Q: The target is a DUF2911 domain-containing protein.

Target sequence: MKHLLLATFFLAATSLGFAQEKAPKSPEVTVQNKDIKVVYGQPSKRGRVIFGTLEPFGKVWRTGANKATEITFNRNMIFGGKPVKKGTYTLFTIPDPKTWTVILNGKLGQWGAFDYDKNKGEDVLSVKVPRVPLTSSVEKLTFSLPAGAVVMEWDDTKIAVPVK

Starting binder sequence: GLTKKEKEELIKEVVIIMKEILKEHKELIKNPKAVAKKAVKKYFKKNKVGKEKRKEIAKLILEFAEDNWDVI

Here is the predicted structure of the unmutated complex.
Amino acid sequence: MKHLLLATFFLAATSLGFAQEKAPKSPEVTVQNKDIKVVYGQPSKRGRVIFGTLEPFGKVWRTGANKATEITFNRNMIFGGKPVKKGTYTLFTIPDPKTWTVILNGKLGQWGAFDYDKNKGEDVLSVKVPRVPLTSSVEKLTFSLPAGAVVMEWDDTKIAVPVK
Amino acid sequence: GLTKKEKEELIKEVVIIMKEILKEHKELIKNPKAVAKKAVKKYFKKNKVGKEKRKEIAKLILEFAEDNWDVI
């Protein structure tokens, strides 16, 4: 009885302690299916103007918050019409009002996009995808992995990279 | 104080300045106050700001840096 009560108290105390702590701003999120995993910091809009202001057009973007987004392919695939080998890559984008650039880079563990110019030689592919305007705002940056695509939505913008 | 439009234009310019500072000064990635101080100096070099608005603008730049560091 004493060991069971101590375990119950410990679990309750750790749950309360966790609930008392503030969640980190822009928590790390993972989305995956059998073929693809995306790990990213998930920022919220919080009433800000995102693309064109907080995330400038024409500038390379970490496509997330804090650490740059990383994408893993569990097999060789075609990403946006270009071959990509099995492995993990940093996913950068360049926001634009009409056509986004999506870049896969072999250098992992990058914080933001501040070293992109130094690491540009490790790009493995670059593809362009149309920006699809959304009629209602998406509060949290969201990656999803429906069949045949890697989709990103945030604020007024959706992009989708075909995969096979 | 600054109008809503003036604050929006300030934020657009400051975001660009801070990203440029961090490209040159990667060691400051964990130091939003240092980046904000550099950004204030660069902003005042580029913009004519009346003496009475300088304190307000410097305060806004610091607060913006600290509140938005996860996406800067």
């Amino acid at each position: 009885m004493k060991h069971l009560l101590l375990a119950t108290f410990f679990l309750a105390a750790t749950s309360l302690g966790f609930a008392q702590e503030k969640a980190p701003k822009s928590p790390e999120v993972t989305v995956q299916n059998k073929d693809i995993k995306v790990v990213y910091g998930q920022p919220s809009k919080r009433g800000r103007v995102i693309f064109g202001t907080l995330e400038p057009f024409g500038k390379v973007w970490r496509t997330g918050a804090n650490k740059a987004t990383e994408i893993t392919f569990n097999r060789n695939m075609i990403f946006g019409g270009k071959p990509v080998k099995k492995g993990t890559y940093t996913l950068f984008t360049i926001p634009d009002p009409k056509t986004w650039t999506v870049i896969l880079n072999g250098k992992l563990g990058q914080w933001g996009a501040f070293d992109y110019d130094k690491n540009k030689g490790e790009d493995v592919l670059s593809v362009k995808v149309p920006r699809v305007p959304l009629t209602s705002s998406v509060e949290k940056l969201t990656f999803s992995l429906p069949a045949g695509a890697v989709v990103m939505e945030w604020d007024d913008t959706k992009i989708a990279v075909p995969v096979k | 104080g600054l109008t809503k439009k003036e604050k929006e234009e300030l934020i657009k310019e400051v975001v660009i300045i801070m990203k440029e500072i961090l490209k040159e000064h990667k060691e400051l990635i964990k130091n939003p106050k240092a980046v904000a101080k550099k950004a204030v100096k660069k902003y005042f070099k580029k913009n004519k700001v009346g003496k009475e608005k300088r304190k307000e603008i410097a305060k806004l730049i610091l607060e913006f840096a600290e509140d938005n560091w996860d996406v800067i």

A: The structures are computed, so every effect on binding is a prediction rather than a measurement.

Q: What does E9K do in the binder's first helix?

A: Predicted affinity is essentially unchanged. Neither Glu9 nor the lysine makes a lasting contact with the target, which probably explains why reversing the charge matters so little. The starting design remains the parent.

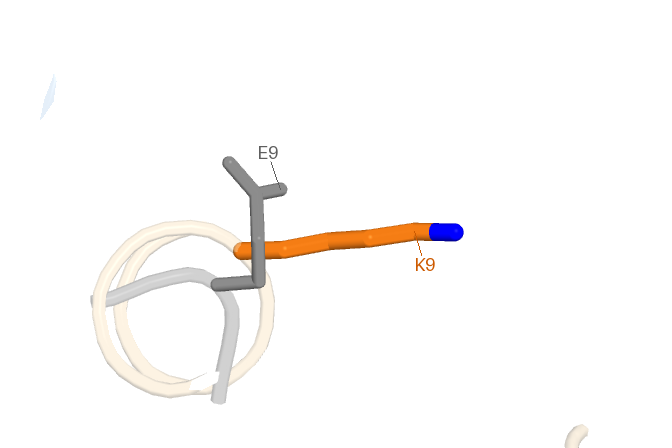
E9K, with the old side chain in gray and the new in orange; target residues are blue in close-ups, but none is near enough to appear here. These views use one predicted model apiece and draw its polar contacts as dashes; only those that persist from model to model count as bonds in the text.

Q: What about I72H, at the binder's C-terminus?

A: Predicted affinity decreases sharply, so Ile72 stays. In the parent, its backbone hydrogen-bonds to the target's Arg62. The histidine mutant cannot be placed reliably on the target, so there are no new contacts to explain the loss.

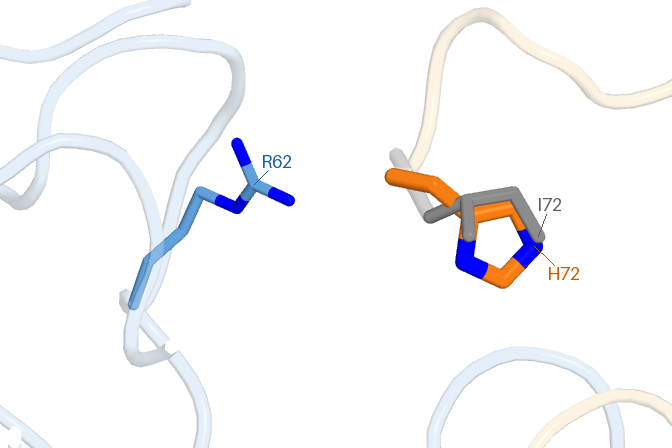
I72H, shown with the target's Arg62.

Q: How does L22Q, in the first helix, fare?

A: It is computed to be neutral and is not kept. Glutamine rests against the target's Phe114 as Leu22 does, and the binder's Lys30 gains a contact with the target's Trp111. A polar side chain of similar size seems acceptable here.

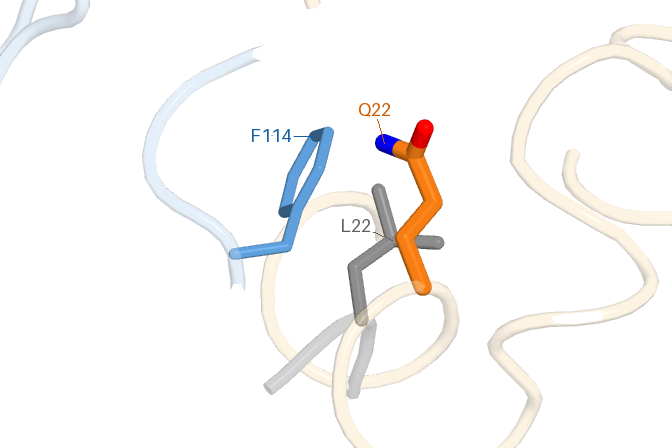
L22Q beside the target's Phe114.

Q: And V15Y, in the same helix?

A: This mutation is computed to be strongly unfavorable. Val15 sits against the target's Leu54 and Pro56. Tyrosine keeps those contacts and adds hydrogen bonds to the target's Glu55 and Leu54 backbone, but the binder shifts and its Lys19 loses touch with Pro56. The ring may be too large for the original fit, a cost that new hydrogen bonds need not repay. Val15 stays.

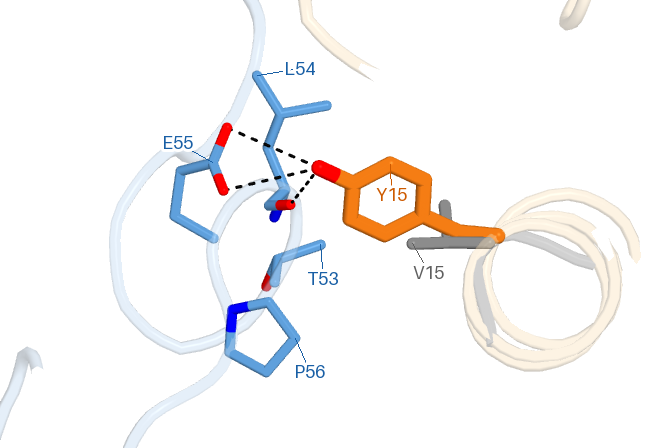
V15Y with target residues Thr53, Leu54, Glu55 and Pro56, the parent superimposed on the new pose.

Q: Back at position 22, what does L22F do?

A: Predicted affinity decreases, and the parent keeps Leu22. Phenylalanine still meets the target's Phe114, but contacts elsewhere rearrange. The binder's Lys19 loses its salt bridge to the target's Glu55, and its Val15 leaves the target's Leu54. Gains, including a salt bridge from binder Asp67 to target Lys25, apparently fail to compensate. Since glutamine is tolerated, the ring's bulk is a plausible cause.

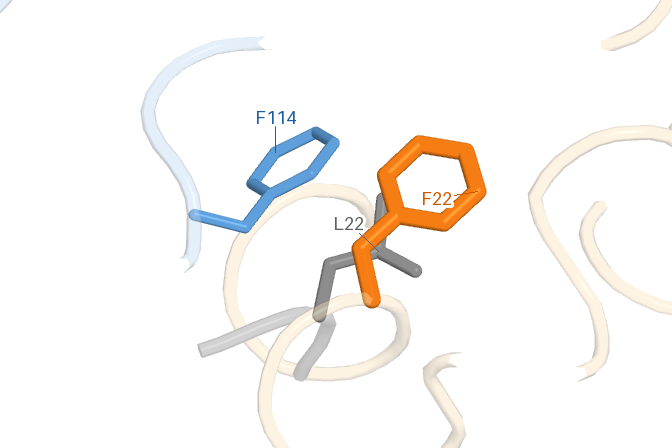
L22F next to the target's Phe114.

Q: What happens with F64D, in the third helix?

A: It is computed to be unfavorable and is dropped. Phe64 lies against the target's Leu54, whereas aspartate finds no stable partner. A short, charged side chain is probably a poor substitute for a ring covering a nonpolar residue.

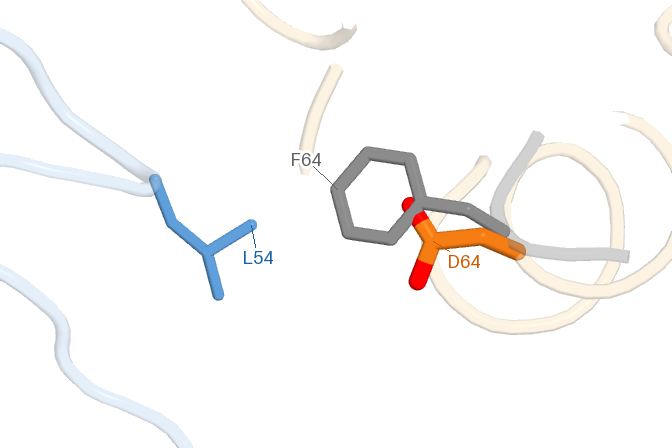
F64D with the target's Leu54.

Q: And D70P, near the end of that helix?

A: There is a large decrease in predicted affinity, so Asp70 stays. It touches the target's Lys25 and Ser26, hydrogen-bonds to Ser26, and forms a main-chain hydrogen bond with the backbone of the target's Asn66. Proline lacks both the carboxylate and a backbone NH, and it restricts the chain's shape. Any of these could matter, but the mutant's placement is too uncertain to tell.

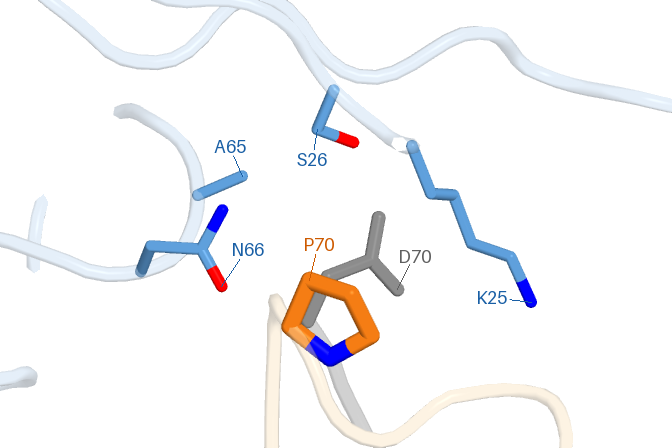
D70P overlaid on the parent's pose, with target residues Lys25, Ser26, Ala65 and Asn66.

Q: What does V71W do next door?

A: Predicted affinity decreases steeply, and the parent is retained. Val71 nestles against the target's Pro43 and Leu54. Tryptophan keeps Leu54 and makes a backbone hydrogen bond to the target's Arg62, but loses Pro43. The indole is probably too big for the space valine occupies.

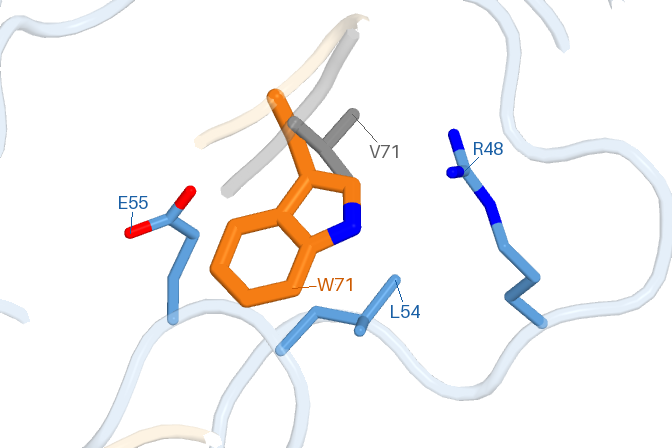
V71W with target residues Arg48, Leu54 and Glu55, the parent superimposed on the new pose.

Q: How does K19R, in the first helix, compare?

A: Predicted affinity increases, and this mutant becomes the parent. Like lysine, Arg19 forms a salt bridge with the target's Glu55, touches its Phe114 and lies near its positively charged Arg62. Contact with the target's Pro56 passes to the binder's Ile16, while binder Lys12 eases away from target Thr53, and binder Val71 from target Pro43. The broad, flat guanidinium group may suit a site between a carboxylate and an aromatic ring, though the contacts alone do not settle it.

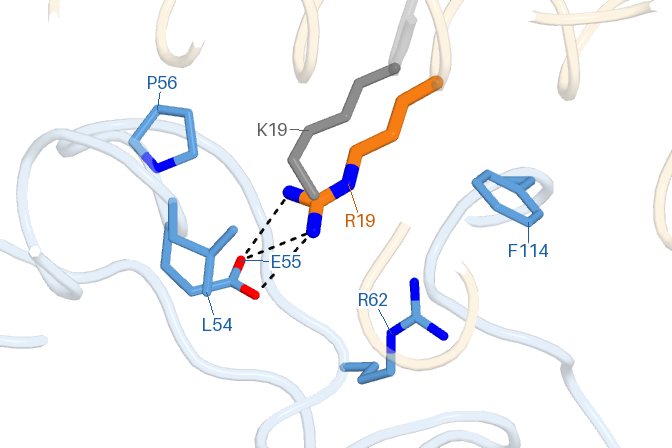
K19R among target residues Leu54, Glu55, Pro56, Arg62 and Phe114.

Q: On that parent, what is the effect of V71G?

A: The computed effect is unfavorable, so Val71 stays. Glycine preserves the backbone hydrogen bond that valine makes to the target's Arg62 in this parent, but has no side chain to reach the target's Leu54. Together with the tryptophan result, this suggests a need for a modest nonpolar side chain.

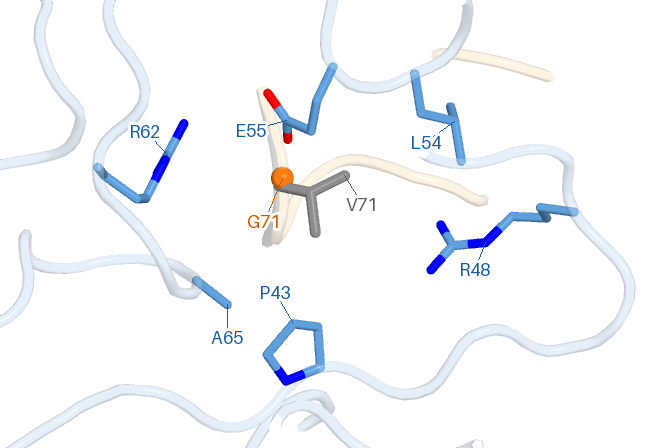
V71G with target residues Pro43, Arg48, Leu54, Glu55, Arg62 and Ala65.

Q: What about K12R, in the first helix?

A: It is computed to be favorable, making K12R/K19R the parent. Lys12 only grazes the target's Gly52, Thr53 and Pro56, whereas arginine settles against Thr53 and Pro56. No salt bridge appears, so the benefit probably comes from longer reach and more surface against this loop.

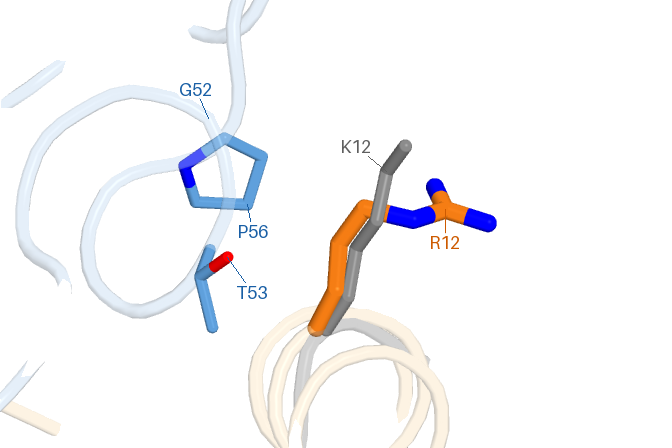
K12R alongside the target's Gly52, Thr53 and Pro56.

Q: Returning to position 64, how does F64Q fare?

A: Predicted affinity decreases greatly, and Phe64 is retained. Glutamine gives up the contact with the target's Leu54 and finds no lasting replacement, although the binder's Val71 regains the target's Pro43. Both a neutral and a charged polar residue fare poorly here, which points to loss of the hydrophobic ring as the likely shared cause.

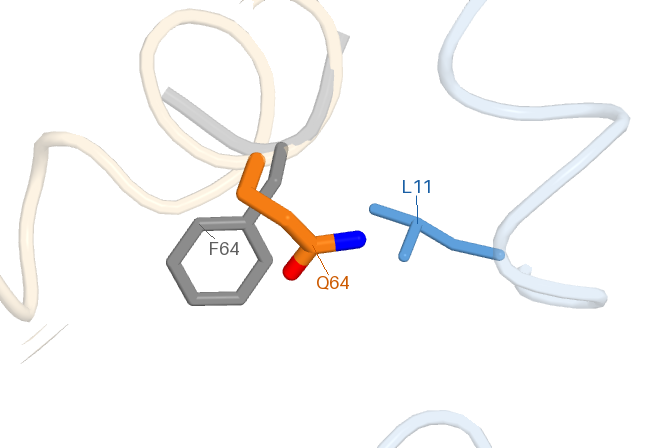
F64Q with the target's Leu11, the parent superimposed on the new pose.

Q: And I29K, in the loop after the first helix?

A: Predicted affinity holds about level, and the parent stays the same. Ile29 touches the target's Trp111 and Phe114, while lysine makes no persistent contact. The binder's Lys26 also loses its close packing with the target's Asp115. These contacts seem to contribute little overall.

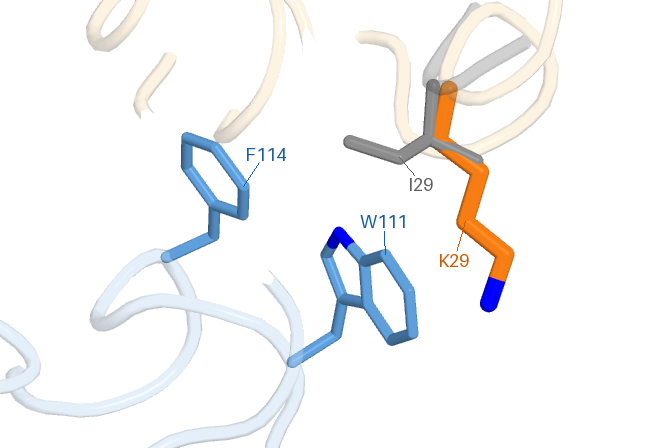
I29K with the target's Trp111 and Phe114.

Q: What does I72W do at the C-terminus?

A: It is computed to be highly unfavorable, so Ile72 stays. The backbone hydrogen bond to the target's Arg62 survives, while other contacts shuffle: binder Ile16 leaves target Pro56, for instance, and binder Asn68 meets target Leu54. These changes do not clearly explain so large a loss. Given the histidine result, aromatic rings may fit this position poorly.

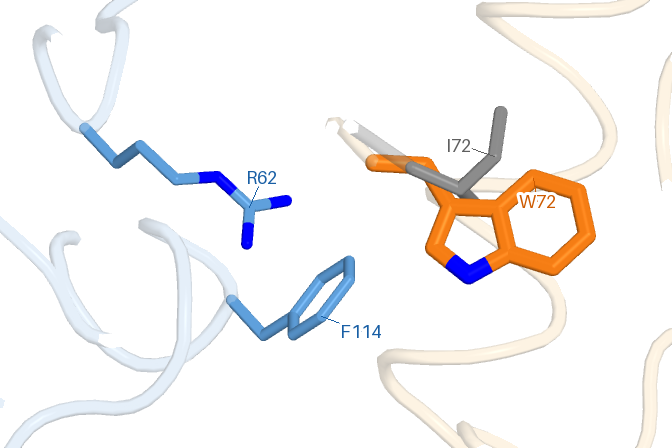
I72W with the target's Arg62 and Phe114.

Q: How about K26R, just past the first helix?

A: This mutation increases predicted affinity and is carried forward. Lys26 lies against the target's Asp115 and forms a salt bridge with it. Arginine keeps the bridge but leans on the target's Phe114 instead. Pairing with the acid while covering part of the ring plausibly accounts for the gain.

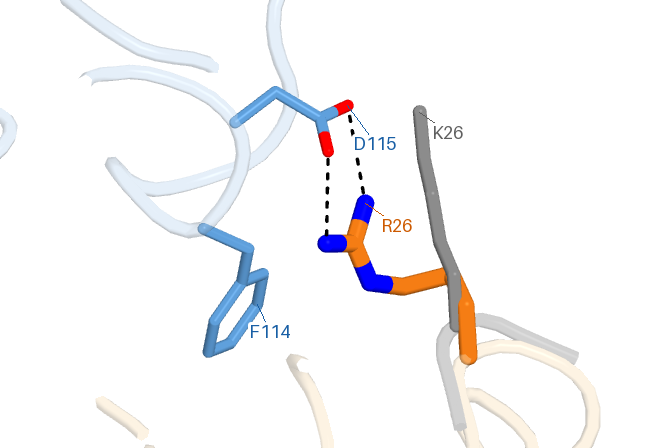
K26R beside the target's Phe114 and Asp115.

Q: What comes of K23E, in the first helix?

A: There is no appreciable change in predicted affinity, and Lys23 stays. Both residues touch the target's Phe114, but glutamate replaces a salt bridge to the target's Asp117 with neighboring negative charges. The contacts would suggest a penalty; perhaps water screens this pair enough that it matters little.

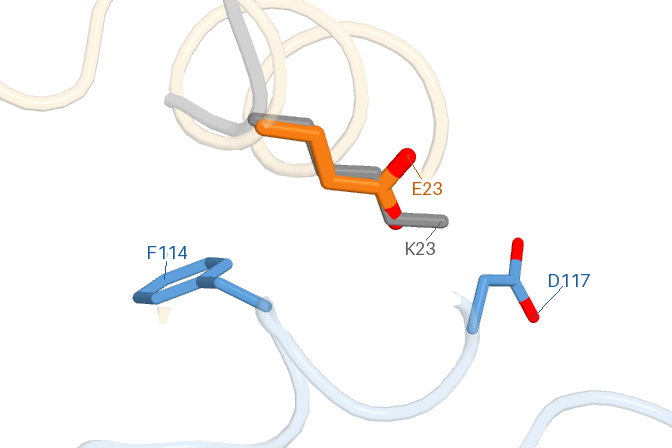
K23E with the target's Phe114 and Asp117.

Q: And V15L, back at position 15?

A: Predicted affinity decreases by a wide margin, so the mutation is dropped. In this parent Val15 touches the target's Pro56, while leucine meets its Leu54 instead. The binder's Arg12 and Ile16 also lose Pro56, and its Ile11 loses the target's Thr53. As with tyrosine, extra bulk seems to disturb how the helix sits on this loop.

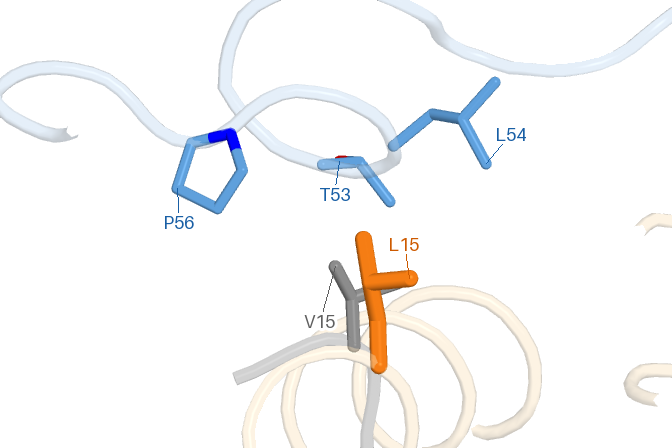
V15L with target residues Thr53, Leu54 and Pro56.

Q: Which design comes out best overall?

A: K12R/K19R/K26R does, with a large increase in predicted affinity over the start and a confidently modeled interface.

Final sequence: GLTKKEKEELIREVVIIMREILKEHRELIKNPKAVAKKAVKKYFKKNKVGKEKRKEIAKLILEFAEDNWDVI

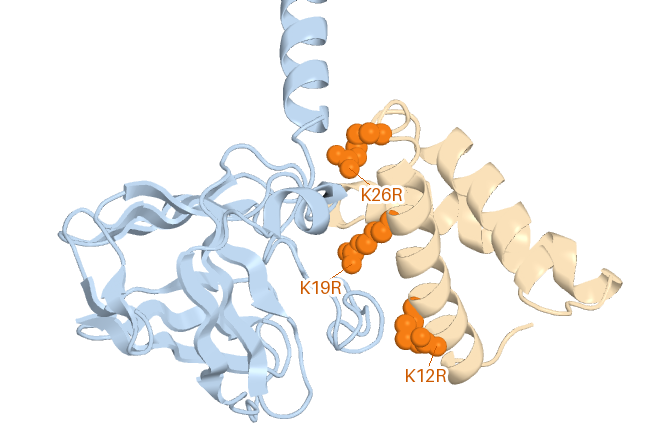
The final complex, with the target in pale blue, the binder in pale orange and the side chains changed by K12R/K19R/K26R as orange spheres.

Q: What does this target want from a binder?

A: Along the first helix and just beyond it, the predictions favor arginine over lysine at three binder positions. Arg12 reaches the target's Thr53 and Pro56, while Arg19 and Arg26 both touch its Phe114 and pair with its Glu55 and Asp115, respectively. The charge is unchanged, so reach and shape probably make the difference.

They also favor compact valines at binder positions 15 and 71, against the target's Pro56 and Leu54, and the hydrophobic Phe64 on Leu54. At the binder's tip, they favor keeping Asp70, which hydrogen-bonds to the target's Ser26 and Asn66, and Ile72, whose backbone engages the target's Arg62.

The changes to avoid, by these predictions, are larger residues at 15, phenylalanine at 22, polar residues at 64, proline at 70, either extreme of size at 71, and aromatic rings at 72. The binder tolerates lysine at 9 or 29, glutamine at 22 and glutamate at 23, but none brings a computed gain.